# Side-chain replacements in an antibody Fv against a bacterial DUF2283 protein

The site on this bacterial DUF2283 domain-containing protein posed a problem of mixed chemistry. Its β-strands carried acidic side chains among aliphatic and aromatic ones, so an antibody had to cover nonpolar surface while accommodating charges that are costly to remove from water. All structures and outcomes described here were computed, and none was measured in an experiment.

Target sequence: MNVRYDKEGDILYILSSEGPVKDTVEVGEDVFLEIGENNEIVGIEIWQARKNVFIELIRYIEDIKNSVEHKIAG

Starting Fv: VH: EVKLLESGGGLVQPGGSQKLSCAASGFTFSDYWMSWVRQAPGKGLEWIGEINKDGSTANYTPSLKDKFIISRDNAKNTLYLQMSKVRSEDTALYYCARSENNALAYWGQGTTLTVSS VL: DIVMTQAAFSNPVTLGTSASISCRSSKSVEHFFRGDQLYWYLQKPGQSPQLLIYQASNRASGVPDRFSSSGSGTDFTLRISRVEAEDVGVYYCAQNKYRRYTFGGGTKLEIK

Computed backbone of the complex, before any changes:
Amino acid sequence: MNVRYDKEGDILYILSSEGPVKDTVEVGEDVFLEIGENNEIVGIEIWQARKNVFIELIRYIEDIKNSVEHKIAG
Amino acid sequence: EVKLLESGGGLVQPGGSQKLSCAASGFTFSDYWMSWVRQAPGKGLEWIGEINKDGSTANYTPSLKDKFIISRDNAKNTLYLQMSKVRSEDTALYYCARSENNALAYWGQGTTLTVSS
Amino acid sequence: DIVMTQAAFSNPVTLGTSASISCRSSKSVEHFFRGDQLYWYLQKPGQSPQLLIYQASNRASGVPDRFSSSGSGTDFTLRISRVEAEDVGVYYCAQNKYRRYTFGGGTKLEIK
């Protein structure tokens, strides 16, 4: 899991797999999934990261792990 | 064949309200983000905003955020643009567009809104 | 916002020769997952815009291979080899890095 922060956009990027992105799916306020050619989760974007990340960090990481496992299995 | 048909334009008084429609056919409407873009006479393209697949979230150009409301009715395959407190500078050709690969890949023919003085 | 800058007119070109249209952004349009978020559109006289290039280098469906785009980050060029009469129109670049499209002012392609 590779994590990057875009300071200008205040966006936290979490890389799940590499590959070209074909679609973006909003899964919550300020939360997007980037979907690859084979419907795999390429990555996750958390917008307004300063506001959103510290309060939900542990819960969100667990949700991402569950979401990635579900998408790969499905 | 992907088709987008805008309607609801016409002549509107300053300060008035107007609702534009975009009828979609030839594809599964609910699978796509949709956008509105306008073009003032003799001017370039201005993105107004977009709406996600189920209509739960819309994003706007910041200067237009309090003037326009984008909505969709997936059961009717229709995209809407609600405009309030229109001014002469809102006179433009209004397009709807379907997003694909995060691009505005398919465009309608547009509907003209004219705000009289 | 990311400002997209284009010259209003291209240098006039002879049919069958090459044309180039430049686009510069005020900030990098590179997205961590989606690459350079740079798009090219053509608006022919009296018509709706049509997508030519998406994500900096990919031609849209049905677009001839004489259209290509190069560049990265903030400086991009659309190249049209073997210009044809139907290529006349206004070419817009646009970016969508933060899901907020901004268009350049457009460049009118002129034929001698």

Numbering runs sequentially along each chain, and antibody residues are marked heavy or light. Initially, heavy CDR-H1 and CDR-H2 met the target strand containing Asp23 to Glu26, while light CDR-L1 and CDR-L3 covered the surface around target Asp6, Tyr13 and Glu34. Each step was made on the parent sequence, the best design up to that point, and compared with it.

## Step 1: light R34S

Light R34S, in CDR-L1, was predicted to impair binding. The arginine had rested against target Val21 and formed a salt bridge with target Glu34. The variant could not be placed reliably, but serine presumably lacked the reach for either partner. The replacement was dropped.

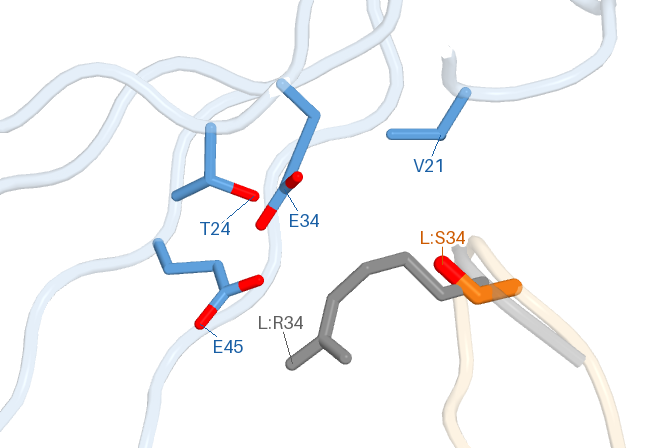
Light R34S near target Val21, Glu34 and Glu45, with the old side chain gray, the new one orange and target residues blue. In every panel, a dashed line is a polar contact in that particular model; the text follows the consensus of the predictions, so the two can differ.

## Step 2: light K27T and F33H

Together, light K27T and F33H were predicted to impair binding severely, and neither was kept. In CDR-L1, light Lys27 had paired with target Glu8, and light Phe33 had nestled against target Tyr13 to Leu15, Glu34, and Gly43 to Glu45. No dependable complex emerged; the lost charge, the more polar ring or both could have been responsible.

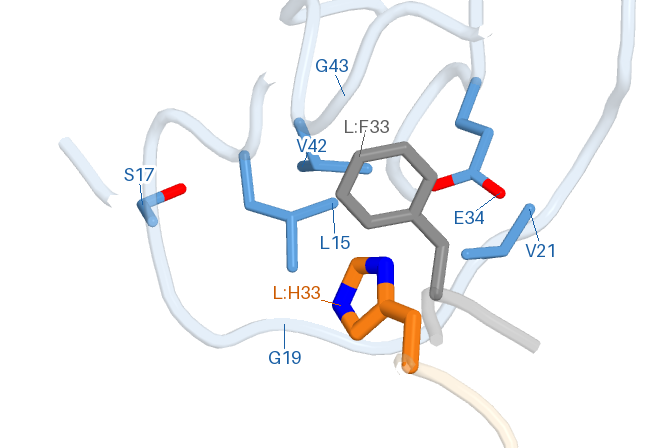
Light F33H near target Leu15, Val21, Glu34 and Gly43.

## Step 3: heavy N52R and K53P

The CDR-H2 replacements heavy N52R and K53P were predicted to impair binding and were discarded. Heavy Asn52 had hydrogen-bonded to target Glu26, and heavy Lys53 had formed a salt bridge with target Asp23. The new arrangement was uncertain. Proline removed a charge and may have distorted the loop, and the added arginine apparently did not compensate.

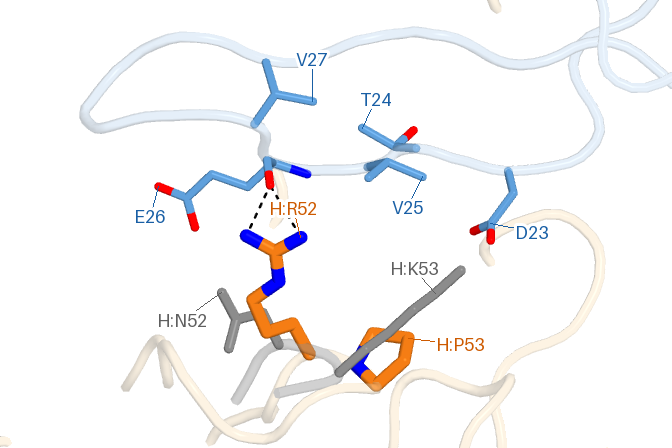
Heavy N52R and K53P beside target Asp23 to Val27.

## Step 4: light F32M and S57T

Predicted binding was essentially unchanged by light F32M with S57T, so the parent sequence stood. Methionine lay against target Arg4 and Tyr13 as light Phe32 had, suggesting that a ring was dispensable there. Light position 57, in CDR-L2, made no lasting contact in either form.

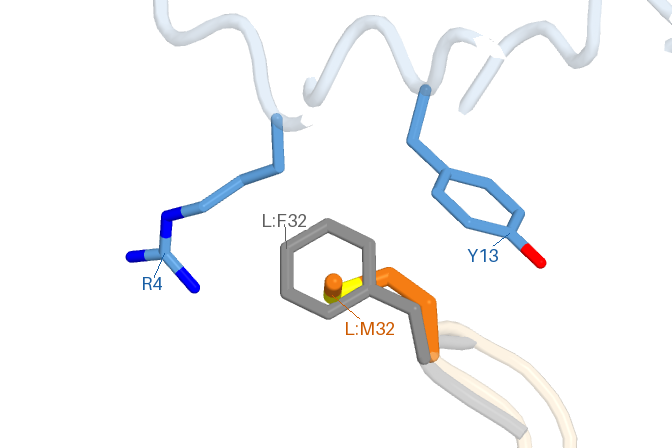
Light F32M with target Arg4 and Tyr13.

## Step 5: light F33S

On its own, light F33S was predicted to impair binding greatly, and it was rejected. Although no reliable geometry resulted, a small polar side chain probably left uncovered the patch around target Tyr13, Leu15 and Gly43 that phenylalanine had occupied.

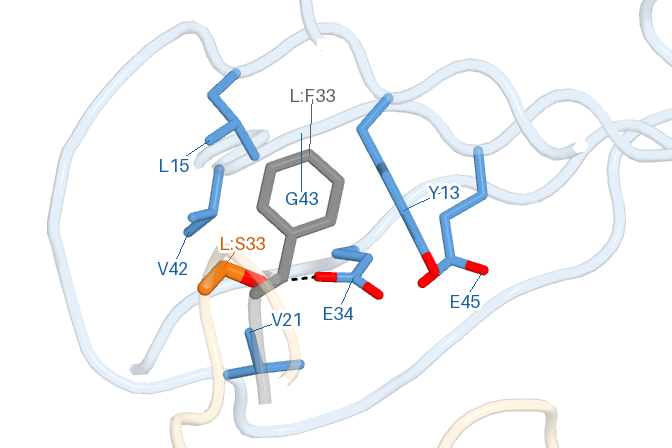
Light F33S among target Tyr13, Leu15, Glu34 and Gly43.

## Step 6: light F33Q and Y98N

Combining light F33Q with Y98N was predicted to impair binding sharply, and the parent sequence was retained. Light Tyr98, in CDR-L3, had hydrogen-bonded to target Asp6 and covered target Gly9 and Ile11. Exchanging both rings for amides plausibly cost nonpolar contact, but the complex was poorly defined and the two effects were inseparable.

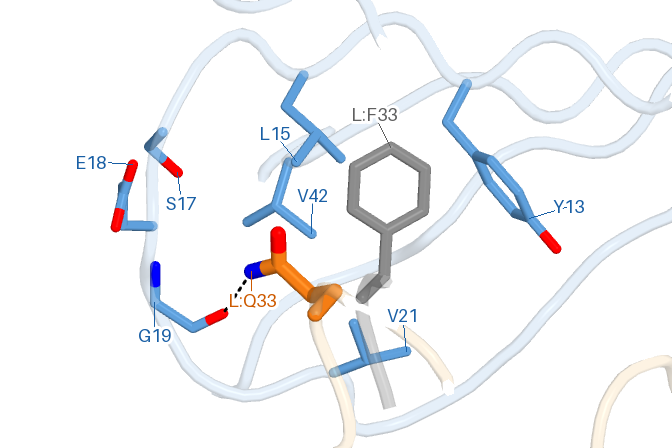
Light F33Q near target Tyr13, Leu15, Val21 and Val42.

## Step 7: heavy N102H

Heavy N102H, in CDR-H3, made little difference to predicted binding and was not adopted. Histidine packed against and hydrogen-bonded to target Thr24, which asparagine had only grazed. Meanwhile heavy Thr57 lost its hydrogen bond to target Glu26, perhaps cancelling the gain.

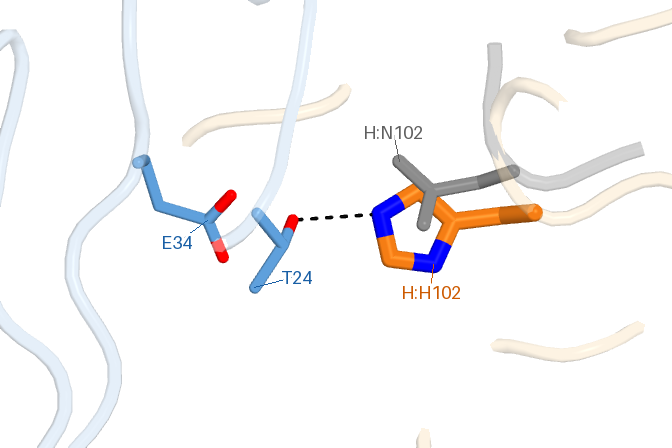
Heavy N102H with target Thr24 and Glu34.

## Step 8: heavy N101Y

The neighbouring replacement, heavy N101Y, was predicted to improve binding and entered the parent sequence. Asparagine had scarcely reached target Lys22. Tyrosine lay against target Val21, Lys22 and Glu37, forming a hydrogen bond to that glutamate and a backbone-to-backbone bond with the lysine. Light Gln55 also gained a hydrogen bond to the backbone of target Val21, and light His31 met target Tyr13. The larger residue appeared to extend the interface onto underused surface.

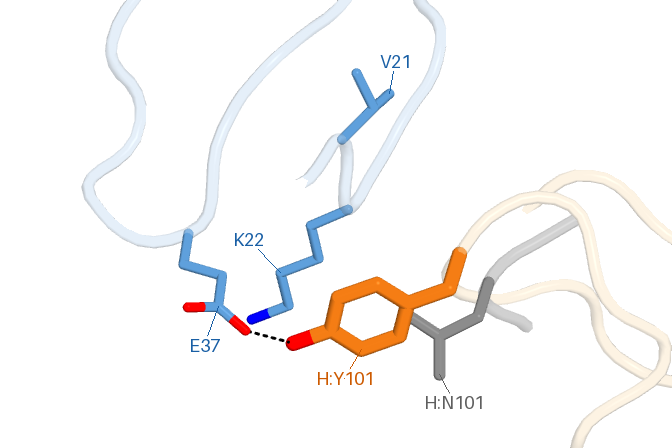
Heavy N101Y with target Val21, Lys22 and Glu37.

## Step 9: light H31L

With light H31L, predicted binding stayed level, and histidine was retained. Leucine gave up the hydrogen bond to target Glu45 and merely brushed target Asp6 and Tyr13. Light Phe32 and Phe33 both left target Tyr13, gaining target Asp6 and Asn2 respectively, while heavy Tyr101 traded target Val21 for Pro20. These shifts may have balanced out.

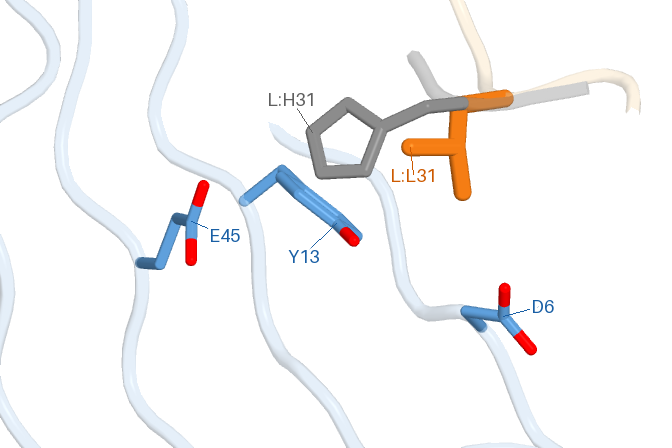
Light H31L with target Asp6, Tyr13 and Glu45.

## Step 10: light R34F

Light R34F was predicted neither to improve nor to impair binding appreciably, and was not carried forward. Phenylalanine forfeited the salt bridges that arginine now made with target Glu34 and Glu45, yet packed against target Val21 and Glu34. Considered alongside the earlier serine, this suggested that bulk could substitute for charge.

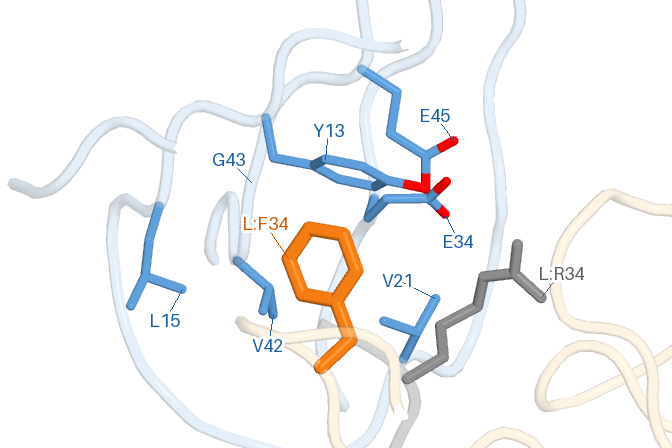
Light R34F near target Val21, Glu34 and Glu45.

## Step 11: light F32D and R99Y

Light F32D with R99Y was predicted to impair binding heavily, and both were discarded. Light Phe32 had contacted target Arg4, Tyr13 and Leu15, and light Arg99, in CDR-L3, had leaned on target Trp47. The variant found no convincing placement. Adding an acid while removing a base may have been unfavourable beside this acidic surface.

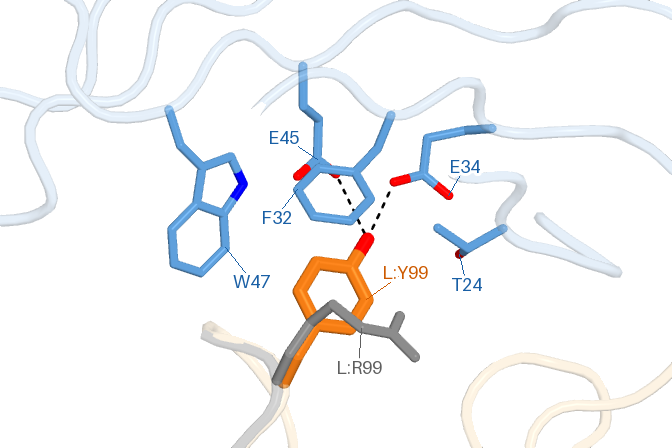
Light R99Y near target Phe32, Glu34, Glu45 and Trp47.

## Step 12: light F33Y

Light F33Y left predicted binding about the same, so phenylalanine stayed. Tyrosine preserved much of the packing, including that with target Tyr13 and Leu15, and hydrogen-bonded to target Glu45. Loss of the salt bridge between light Arg34 and target Glu34 possibly offset this bond.

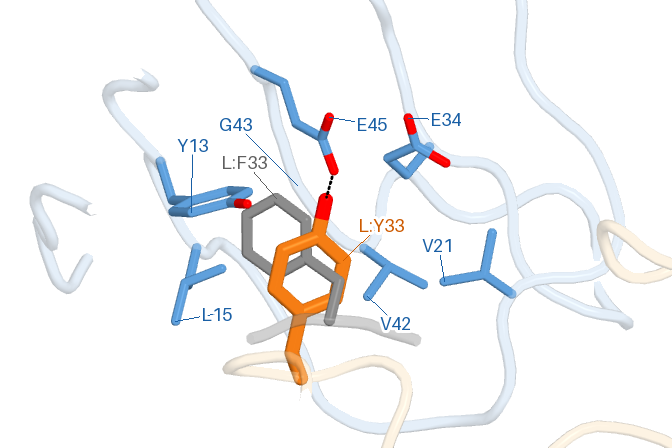
Light F33Y among target Tyr13, Leu15, Glu34 and Glu45.

## Step 13: heavy T57S and light Q55Y

Made jointly, heavy T57S and light Q55Y were predicted to improve binding, and both joined the parent sequence. In CDR-H2, serine kept only a marginal contact with target Glu26, losing threonine's hydrogen bond. In CDR-L2, tyrosine bonded to the backbone of target Val21 just as glutamine had. These contacts did not explain the gain.

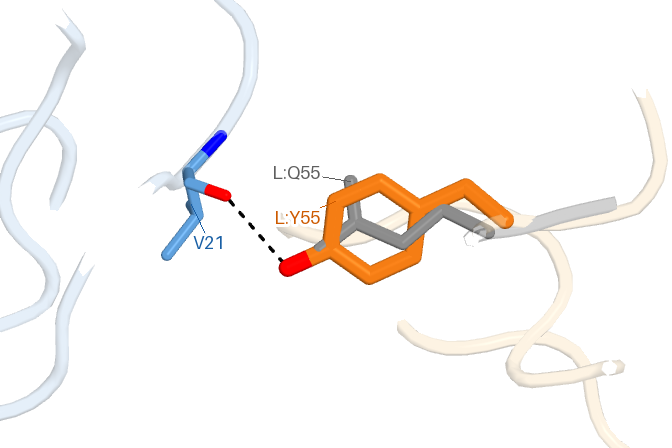
Light Q55Y with target Val21.

## Step 14: light Y55L and K97Y

The pair light Y55L and K97Y was predicted to impair binding greatly and was set aside. Leucine could not supply the hydrogen bond to target Val21, and the new CDR-L3 tyrosine only skimmed target Asp6 and Tyr13. Light Arg99 gained a hydrogen bond to target Thr24 and a salt bridge to target Glu34, evidently without rescuing the variant. The lost bond or the lost lysine charge may have mattered.

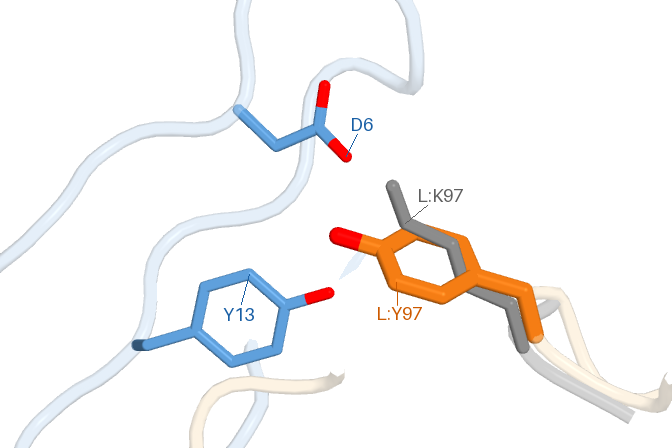
Light K97Y with target Asp6 and Tyr13.

## Step 15: heavy S57A and light Y98I

Heavy S57A with light Y98I was predicted to impair binding severely, leaving the parent sequence unchanged. No trustworthy complex was obtained. Because heavy Ser57 had hardly touched target Glu26, the likelier cause was removal of light Tyr98 from target Asp6, Gly9 and Ile11, though this was not isolated.

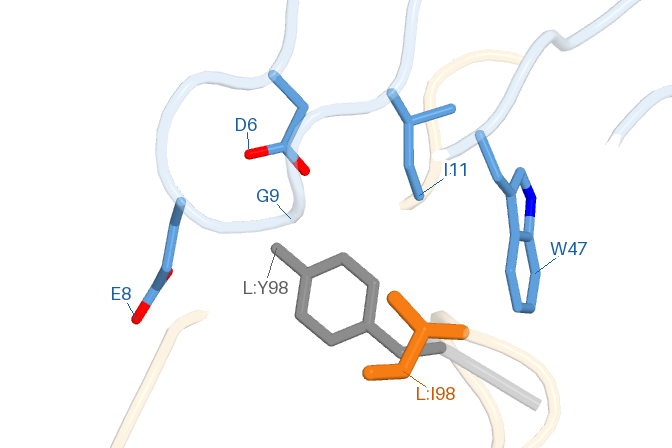
Light Y98I near target Asp6, Gly9 and Ile11.

## Step 16: light F33L and Y101W

Light F33L and Y101W were together predicted to improve binding, and both were kept. Leucine held on to target Tyr13, Leu15, Glu34, Gly43 and Ile44 while releasing Ile14 and Glu45. Light position 101, in CDR-L3, had no persistent target contact before or after. Light Phe32 gained contact with target Asp6, and light Arg99 with target Phe32, so the loops may have settled differently, although neither replacement could be credited alone.

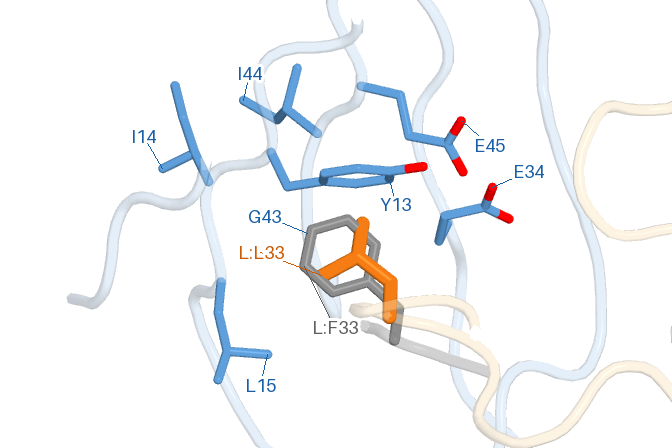
Light F33L among target Tyr13, Leu15, Glu34, Gly43 and Ile44.

## The resulting Fv and the preferences of the site

The best design carried heavy T57S and N101Y with light F33L, Q55Y and Y101W. It was predicted to bind far better than the starting Fv, and its interface was modelled with moderate confidence.

Final Fv: VH: EVKLLESGGGLVQPGGSQKLSCAASGFTFSDYWMSWVRQAPGKGLEWIGEINKDGSSANYTPSLKDKFIISRDNAKNTLYLQMSKVRSEDTALYYCARSEYNALAYWGQGTTLTVSS VL: DIVMTQAAFSNPVTLGTSASISCRSSKSVEHFLRGDQLYWYLQKPGQSPQLLIYYASNRASGVPDRFSSSGSGTDFTLRISRVEAEDVGVYYCAQNKYRRWTFGGGTKLEIK

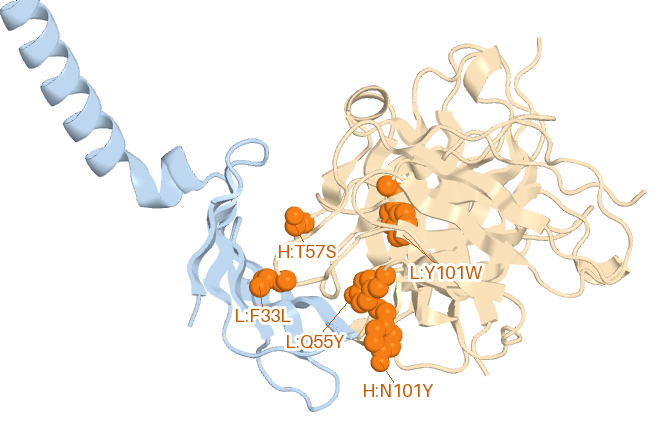
The final complex, with the target pale blue, the antibody pale orange and side chains that differ from the start as orange spheres.

The predictions favoured a substantial, largely nonpolar side chain at light position 33, over target Tyr13, Leu15 and Gly43: leucine, phenylalanine or tyrosine. The clearest single gain came from tyrosine at heavy position 101, against target Val21, Lys22 and Glu37. Light position 34 accepted a large residue, charged or aromatic, while light positions 31 and 32 tolerated leucine and methionine respectively.

On the weaker evidence of paired replacements, the predictions also favoured light Tyr98 at target Asp6, a hydrogen-bonding residue at light position 55, and retention of light Lys27, heavy Asn52 and heavy Lys53 opposite the target's acids. They disfavoured serine at light position 33 or 34 and, less certainly, histidine or glutamine at light position 33, proline at heavy position 53, and added negative charge facing this already acidic surface.